The target is a Shewanella toxin of the type II toxin-antitoxin RelE/ParE family: MIDLNTVISDVAIWTLEDIESFYTPYIGADRAADLTESLLRDTVSAIEEDPERYRFSARLADKGVRLRERITPDGQFTAIYDFDGETIEVLLFMSTKQDIESLLHRYMIVK

The starting binder is this nanobody: QVQLVETGGGLVQPGGSLRLSCAASGFNFRFYPMGWARQVPGKGLEWVSYIDVMGNTYYQDSVKGRFTISRDNAKSTVYLQMNSLKPEDTAVYYCATLQILSPDDPTAKSWGQGTQVTVSS

Residues are numbered sequentially along each chain, without antibody numbering. The target's site combines strand residues, including Leu4 to Ile8, with a helical surface where greasy Ile13, Leu16, Leu40 and Val44 lie among acidic residues and Arg41. Every structure and outcome here comes from computation, with nothing measured at the bench.

Each candidate is built on, and compared with, the best design so far: the parent sequence.

## Candidate 1

The binder is altered by p.Phe31Met/p.Met54Gln/p.Lys109Asn, and its predicted grip loosens greatly. No reliable pose emerges. In the parent, CDR1's Phe31 nestles against target Ile13, Leu16, Thr36 and Leu40, CDR2's Met54 covers target Arg41, Val44 and Ser45, and CDR3's Lys109 pairs with target Asp10. We cannot tell which replacement matters most.

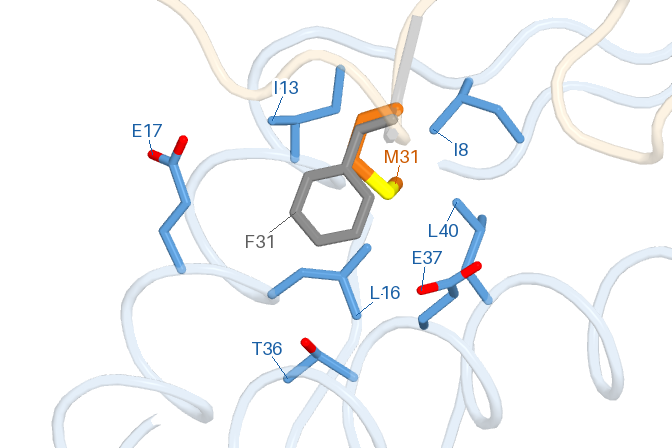
Here p.Phe31Met is overlaid on the parent's pose near target Ile13, Leu16 and Leu40, with the old side chain gray, the new orange and the target blue. Dashes in these pictures mark polar contacts in a single prediction; the text follows the consensus of the predictions, so the two can differ.

## Candidate 2

Versus the parent sequence, p.Gly55Asp/p.Gln99Lys is predicted to bind better. In CDR2, glycine only grazes target Arg41, whereas aspartate forms a salt bridge with it. Neither residue at CDR3 position 99 makes steady contact, so the bridge is the likelier explanation. Both changes carry forward.

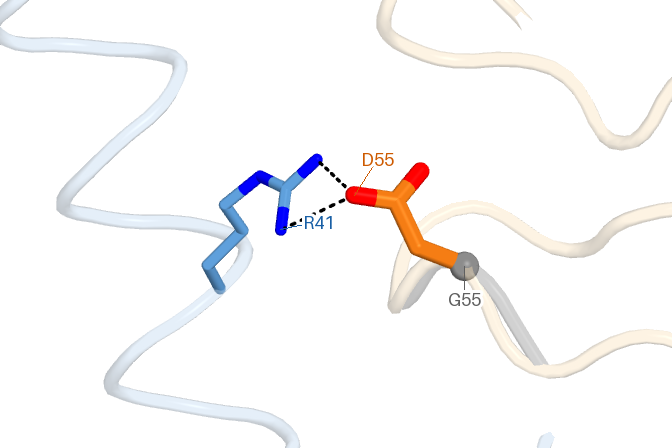
The p.Gly55Asp change beside target Arg41.

## Candidate 3

The modelled interaction between the target and the p.Met54Ile/p.Leu101Tyr variant suffers. Ile54 keeps methionine's partners, but CDR3 position 101 loses its backbone hydrogen bond to target Asn5. The binder's Pro103 also leaves that residue, and its Asp52 sits near the like-charged target Glu48.

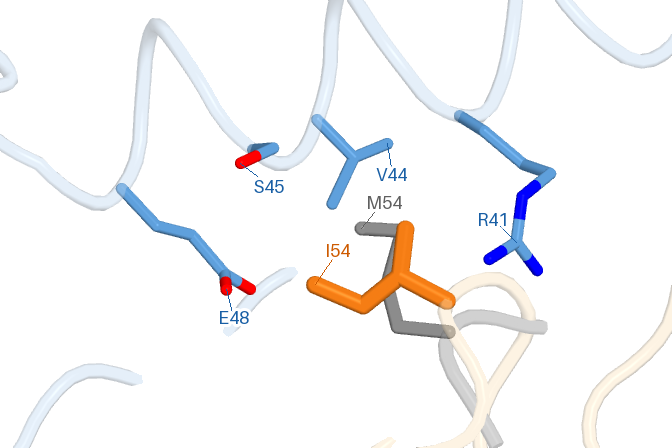
The p.Met54Ile change with target Arg41, Val44, Ser45 and Glu48.

## Candidate 4

With p.Leu101Tyr alone, the predicted association seems to deteriorate sharply. Leucine's backbone bonds to target Asn5; with tyrosine, we get no trustworthy pose. Perhaps the loop, as it stands, cannot accommodate the ring.

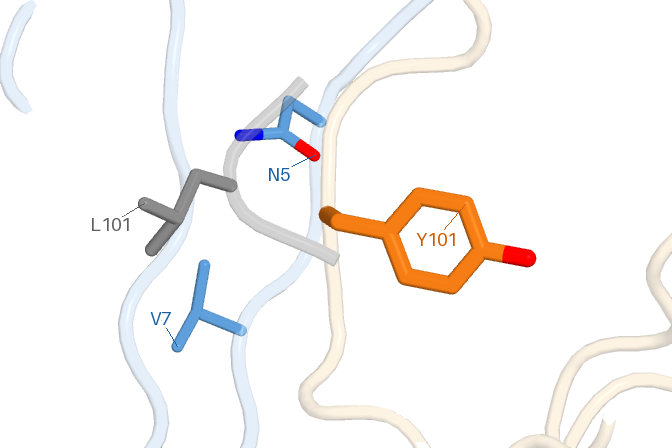
The p.Leu101Tyr change, overlaid on the parent's pose, near target Asn5 and Val7.

## Candidate 5

We alter the binder by p.Phe31Pro, and its computed grip becomes far looser. There is no dependable pose. Proline probably cannot fill phenylalanine's place among target Ile13, Leu16 and Leu40, and it also constrains the backbone.

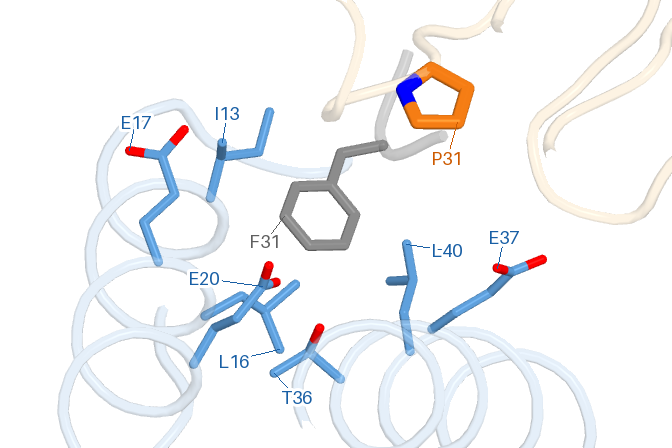
The p.Phe31Pro change, overlaid on the parent's pose, among target Ile13, Leu16 and Leu40.

## Candidate 6

Against the parent, p.Met54Ile/p.Leu98Val is expected to bind better. Ile54 preserves methionine's contacts, while CDR3 position 98, previously unengaged, brushes target Ile2 and Leu4. The binder shifts: its Trp47 and Tyr50 meet target Ile2, and Tyr50 bonds to the backbone of target Asp3, while CDR3 releases target Asn5. The gain may come from this repositioning. We keep both changes.

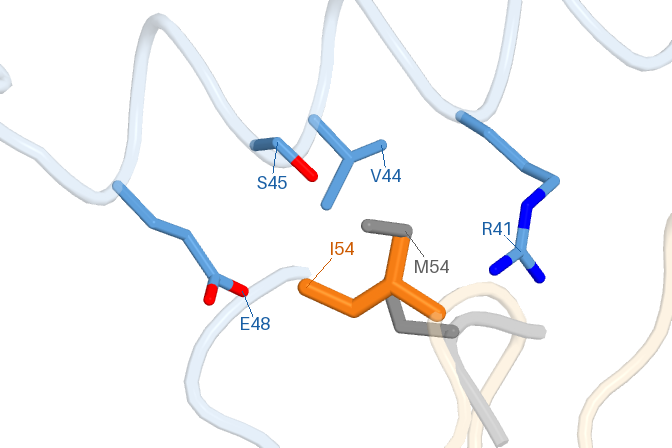
The p.Met54Ile change beside target Arg41, Val44 and Ser45.

## Candidate 7

For p.Asn56Asp/p.Lys99Asn, the predicted interaction suffers. In CDR2, Asp56 gains contact with target Ile2 but puts negative charge near target Glu48. Asn99 gives up the salt bridge that Lys99 now makes with target Asp10, although the binder's Lys109 takes it over. The pose moves, costing binder Trp47 and Tyr50 contacts. Either charge change could contribute.

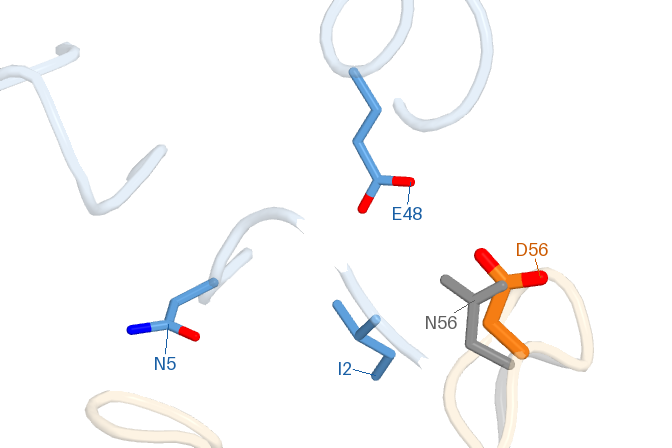
The p.Asn56Asp change near target Ile2, Asn5 and Glu48.

## Candidate 8

With p.Pro33Ala/p.Ile100Val/p.Leu101Tyr, the modelled association seems to improve. CDR1 position 33 lets go of target Leu4, and the shifting binder loses its hold on target Ile2. In exchange, two idle CDR3 positions engage: Val100 meets target Asn5, and Tyr101 lies against target Val7 with a backbone hydrogen bond to target Thr87.

Tyrosine hurt on its own earlier, so its value apparently depends on its surroundings. All three changes carry forward.

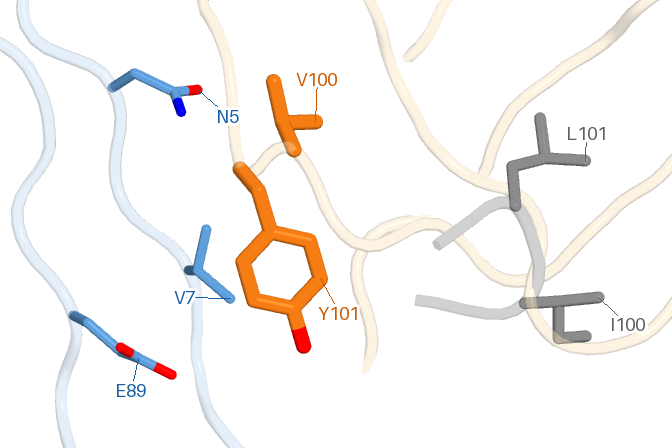
The p.Leu101Tyr/p.Ile100Val changes near target Asn5, Val7 and Glu89, with the parent overlaid on the new pose.

## Candidate 9

The changes p.Phe31Tyr/p.Tyr50Arg loosen the predicted grip. Tyr31 keeps phenylalanine's packing and adds hydrogen bonds to target Glu20 and Thr36, but the binder's Arg30 loses its own bond to Thr36. CDR2 position 50 has no steady contact either way. Extra hydrogen bonds need not pay, though the cause here is unresolved.

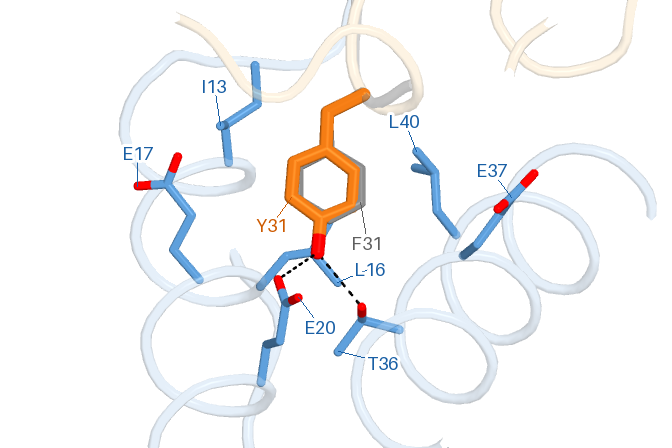
The p.Phe31Tyr change among target Ile13, Leu16, Glu20 and Thr36.

## Candidate 10

Relative to the parent sequence, p.Asn28Arg/p.Tyr32Met is predicted to bind worse. In CDR1, Arg28 replaces a hydrogen bond to target Glu17 with salt bridges to Glu17 and Glu20. Met32, however, hardly reaches target Ile13, where tyrosine packs. That lost packing may outweigh the new charge pairs.

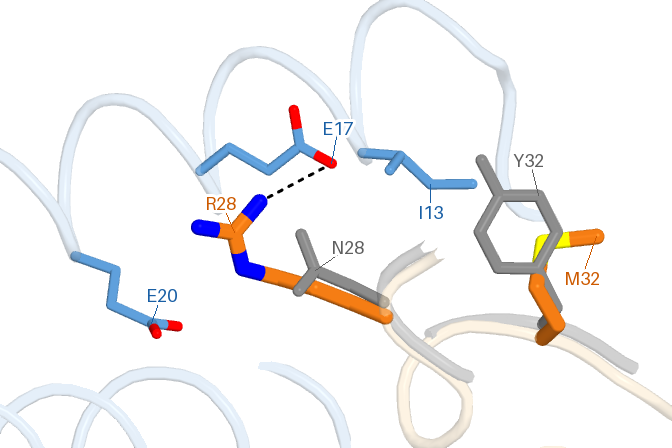
The p.Asn28Arg/p.Tyr32Met changes facing target Ile13, Glu17 and Glu20.

## Candidate 11

The computed interaction with the p.Asn28Thr variant is essentially unaffected. Threonine loses asparagine's packing against target Glu17 but retains the hydrogen bond, which seems to suffice. The parent stays.

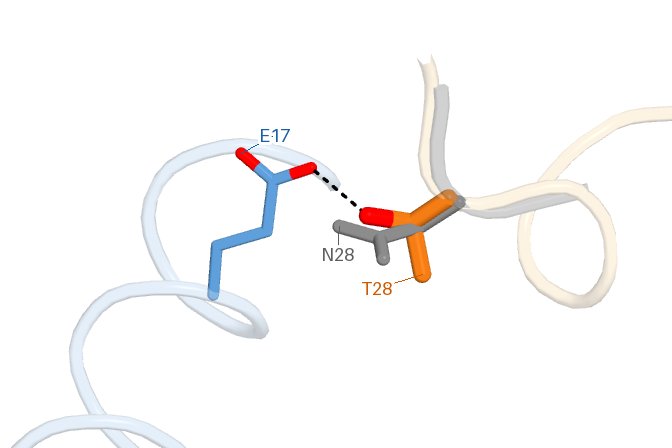
The p.Asn28Thr change beside target Glu17.

## Candidate 12

With p.Phe31Ile/p.Val53Pro/p.Ile54Leu, the predicted association seems to deteriorate badly, leaving no credible pose. All three original residues pack against the target's helices, and CDR2's Val53 also makes a backbone hydrogen bond to target Arg41. The replacements remain hydrophobic, suggesting that shape matters too, but we cannot single one out.

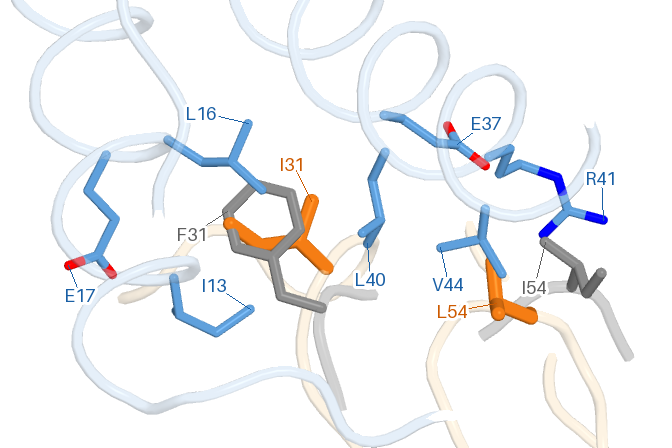
The p.Phe31Ile/p.Ile54Leu changes with target Ile13, Leu16, Leu40, Arg41 and Val44.

## Candidate 13

The binder is altered by p.Pro106Ile, and its modelled grip tightens. Neither residue at this CDR3 position steadily touches the target, so contacts offer no explanation; an effect on loop shape is possible. We keep the change.

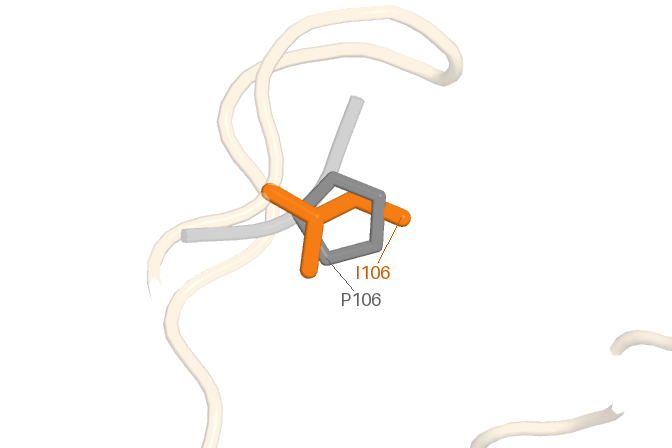
The p.Pro106Ile change, with no target residue close enough to draw.

## Candidate 14

Versus the parent, p.Tyr32Arg/p.Val100Asn is expected to bind far worse. Position 32 abandons target Ile13, and position 100 loses its light touch on target Asn5 to Val7. The pose shifts, breaking CDR1's hydrogen bonds to target Glu17 and Thr36. As with Met32, losing tyrosine's packing is a plausible contributor.

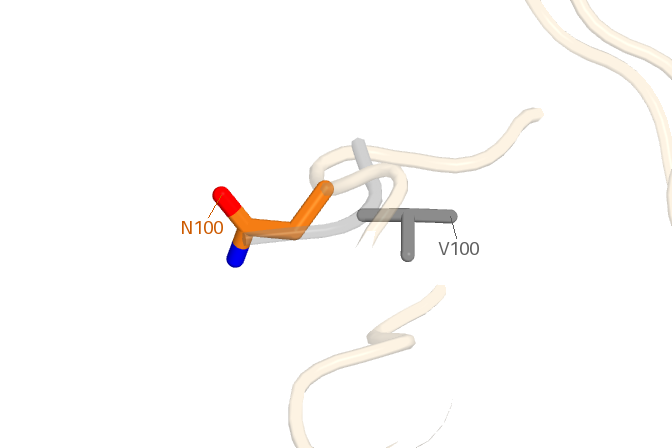
The p.Val100Asn change, with the parent overlaid on the new pose and no target residue within drawing range.

## Candidate 15

The predicted interaction with the p.Val53Leu/p.Ser102Leu variant suffers severely, and no convincing pose remains. Val53 sits among target Ile8, Leu40 and Val44, where leucine may be too long. CDR3's Ser102 only skims target Asn5 and Glu86, but added bulk there could also interfere.

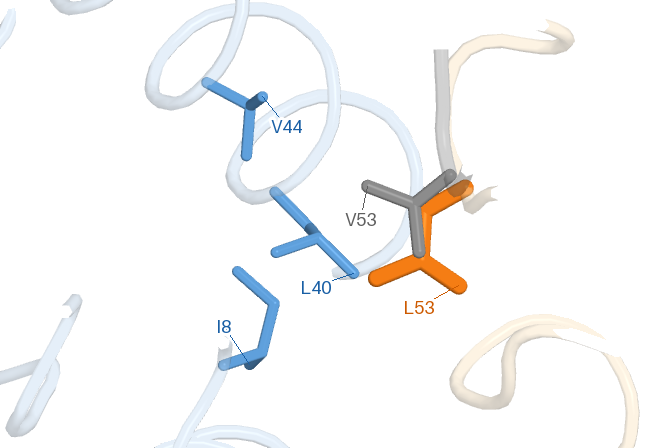
The p.Val53Leu change among target Ile8, Leu40 and Val44.

## Candidate 16

With p.Asp55Asn/p.Tyr101Trp, the computed association seems to deteriorate steeply. Neutral Asn55 cannot form the salt bridge to target Arg41. Trp101 rests on target Thr6 and Ile8, giving up tyrosine's Val7 packing and backbone bonds to Asn5 and Thr87. Binder Lys99 also releases target Val7 and Ile8, and binder Asn56 loses its hydrogen bond to target Glu48.

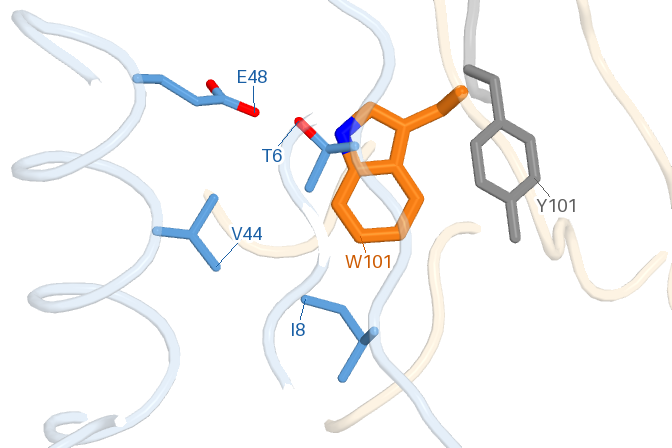
The p.Tyr101Trp change near target Thr6 and Ile8, with the parent overlaid on the new pose.

## Candidate 17

Altering CDR2 by p.Asp55Arg/p.Asn56Leu/p.Tyr58Leu greatly loosens the predicted grip. Arg55 confronts target Arg41 with a like charge, Leu56 cannot hydrogen-bond to target Glu48, and position 58 loses its faint contact with target Ile2 and Leu4. Backbone bonds from binder Val53 and Tyr101 go too. Repulsion probably contributes.

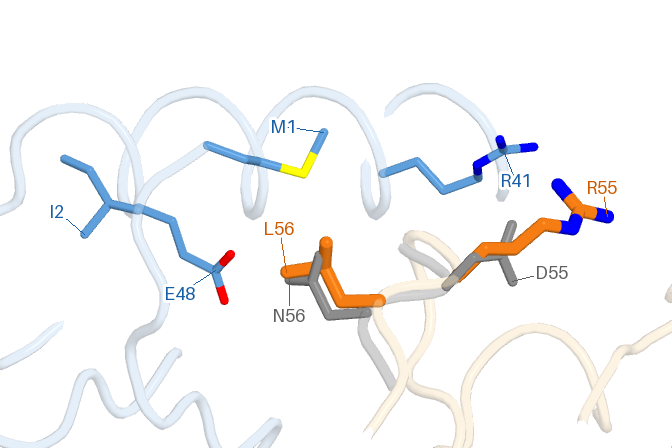
The p.Asp55Arg/p.Asn56Leu changes near target Ile2, Arg41 and Glu48.

## Candidate 18

Compared with the parent sequence, p.Ile54Ser/p.Asp55Glu is predicted to bind much worse. Small, polar Ser54 only brushes target Arg41 and Val44, which isoleucine covers. Glu55 keeps the negative charge yet loses the bridge to Arg41, suggesting that charge helps only when well placed.

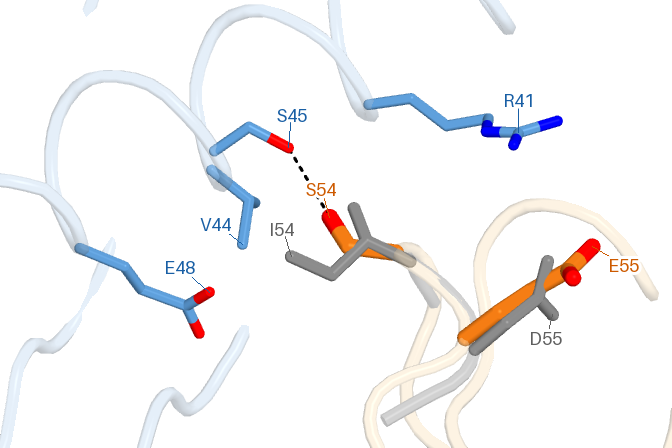
The p.Ile54Ser/p.Asp55Glu changes beside target Arg41, Val44 and Ser45.

## What this target wants

The best design is candidate 13: QVQLVETGGGLVQPGGSLRLSCAASGFNFRFYAMGWARQVPGKGLEWVSYIDVIDNTYYQDSVKGRFTISRDNAKSTVYLQMNSLKPEDTAVYYCATVKVYSPDDITAKSWGQGTQVTVSS

It carries p.Pro33Ala/p.Met54Ile/p.Gly55Asp/p.Leu98Val/p.Gln99Lys/p.Ile100Val/p.Leu101Tyr/p.Pro106Ile, has a confidently modelled interface, and is predicted to bind far better than the start.

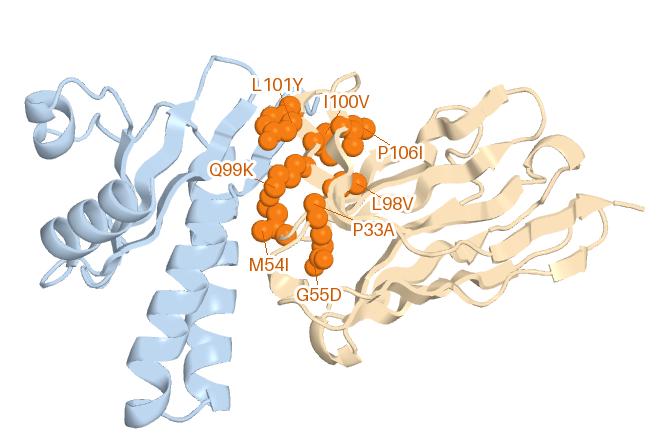
The final complex, with the target pale blue, the binder pale orange and side chains that differ from the start as orange spheres.

The predictions favor well-fitted hydrophobic side chains against the target's helices: binder Phe31 and Tyr32 at the Ile13 patch, and compact Val53 with nonpolar Ile54 around Val44. Nearby, they favor complementary charges, with binder Arg30 at target Glu20, Asp55 at target Arg41 and Lys99 at target Asp10. Neutral hydrogen bonders suit target Glu17 and Glu48: asparagine or threonine at binder position 28, and asparagine at 56. Along the target's strands, binder Tyr101 supplies packing and backbone bonds, though only in a suitable loop context.

They generally disfavor reshaping positions 31, 32 and 53, making 54 polar, or adding like charges opposite target Arg41 and Glu48. Most of these preferences are inferred from changes made together, and all await experiment.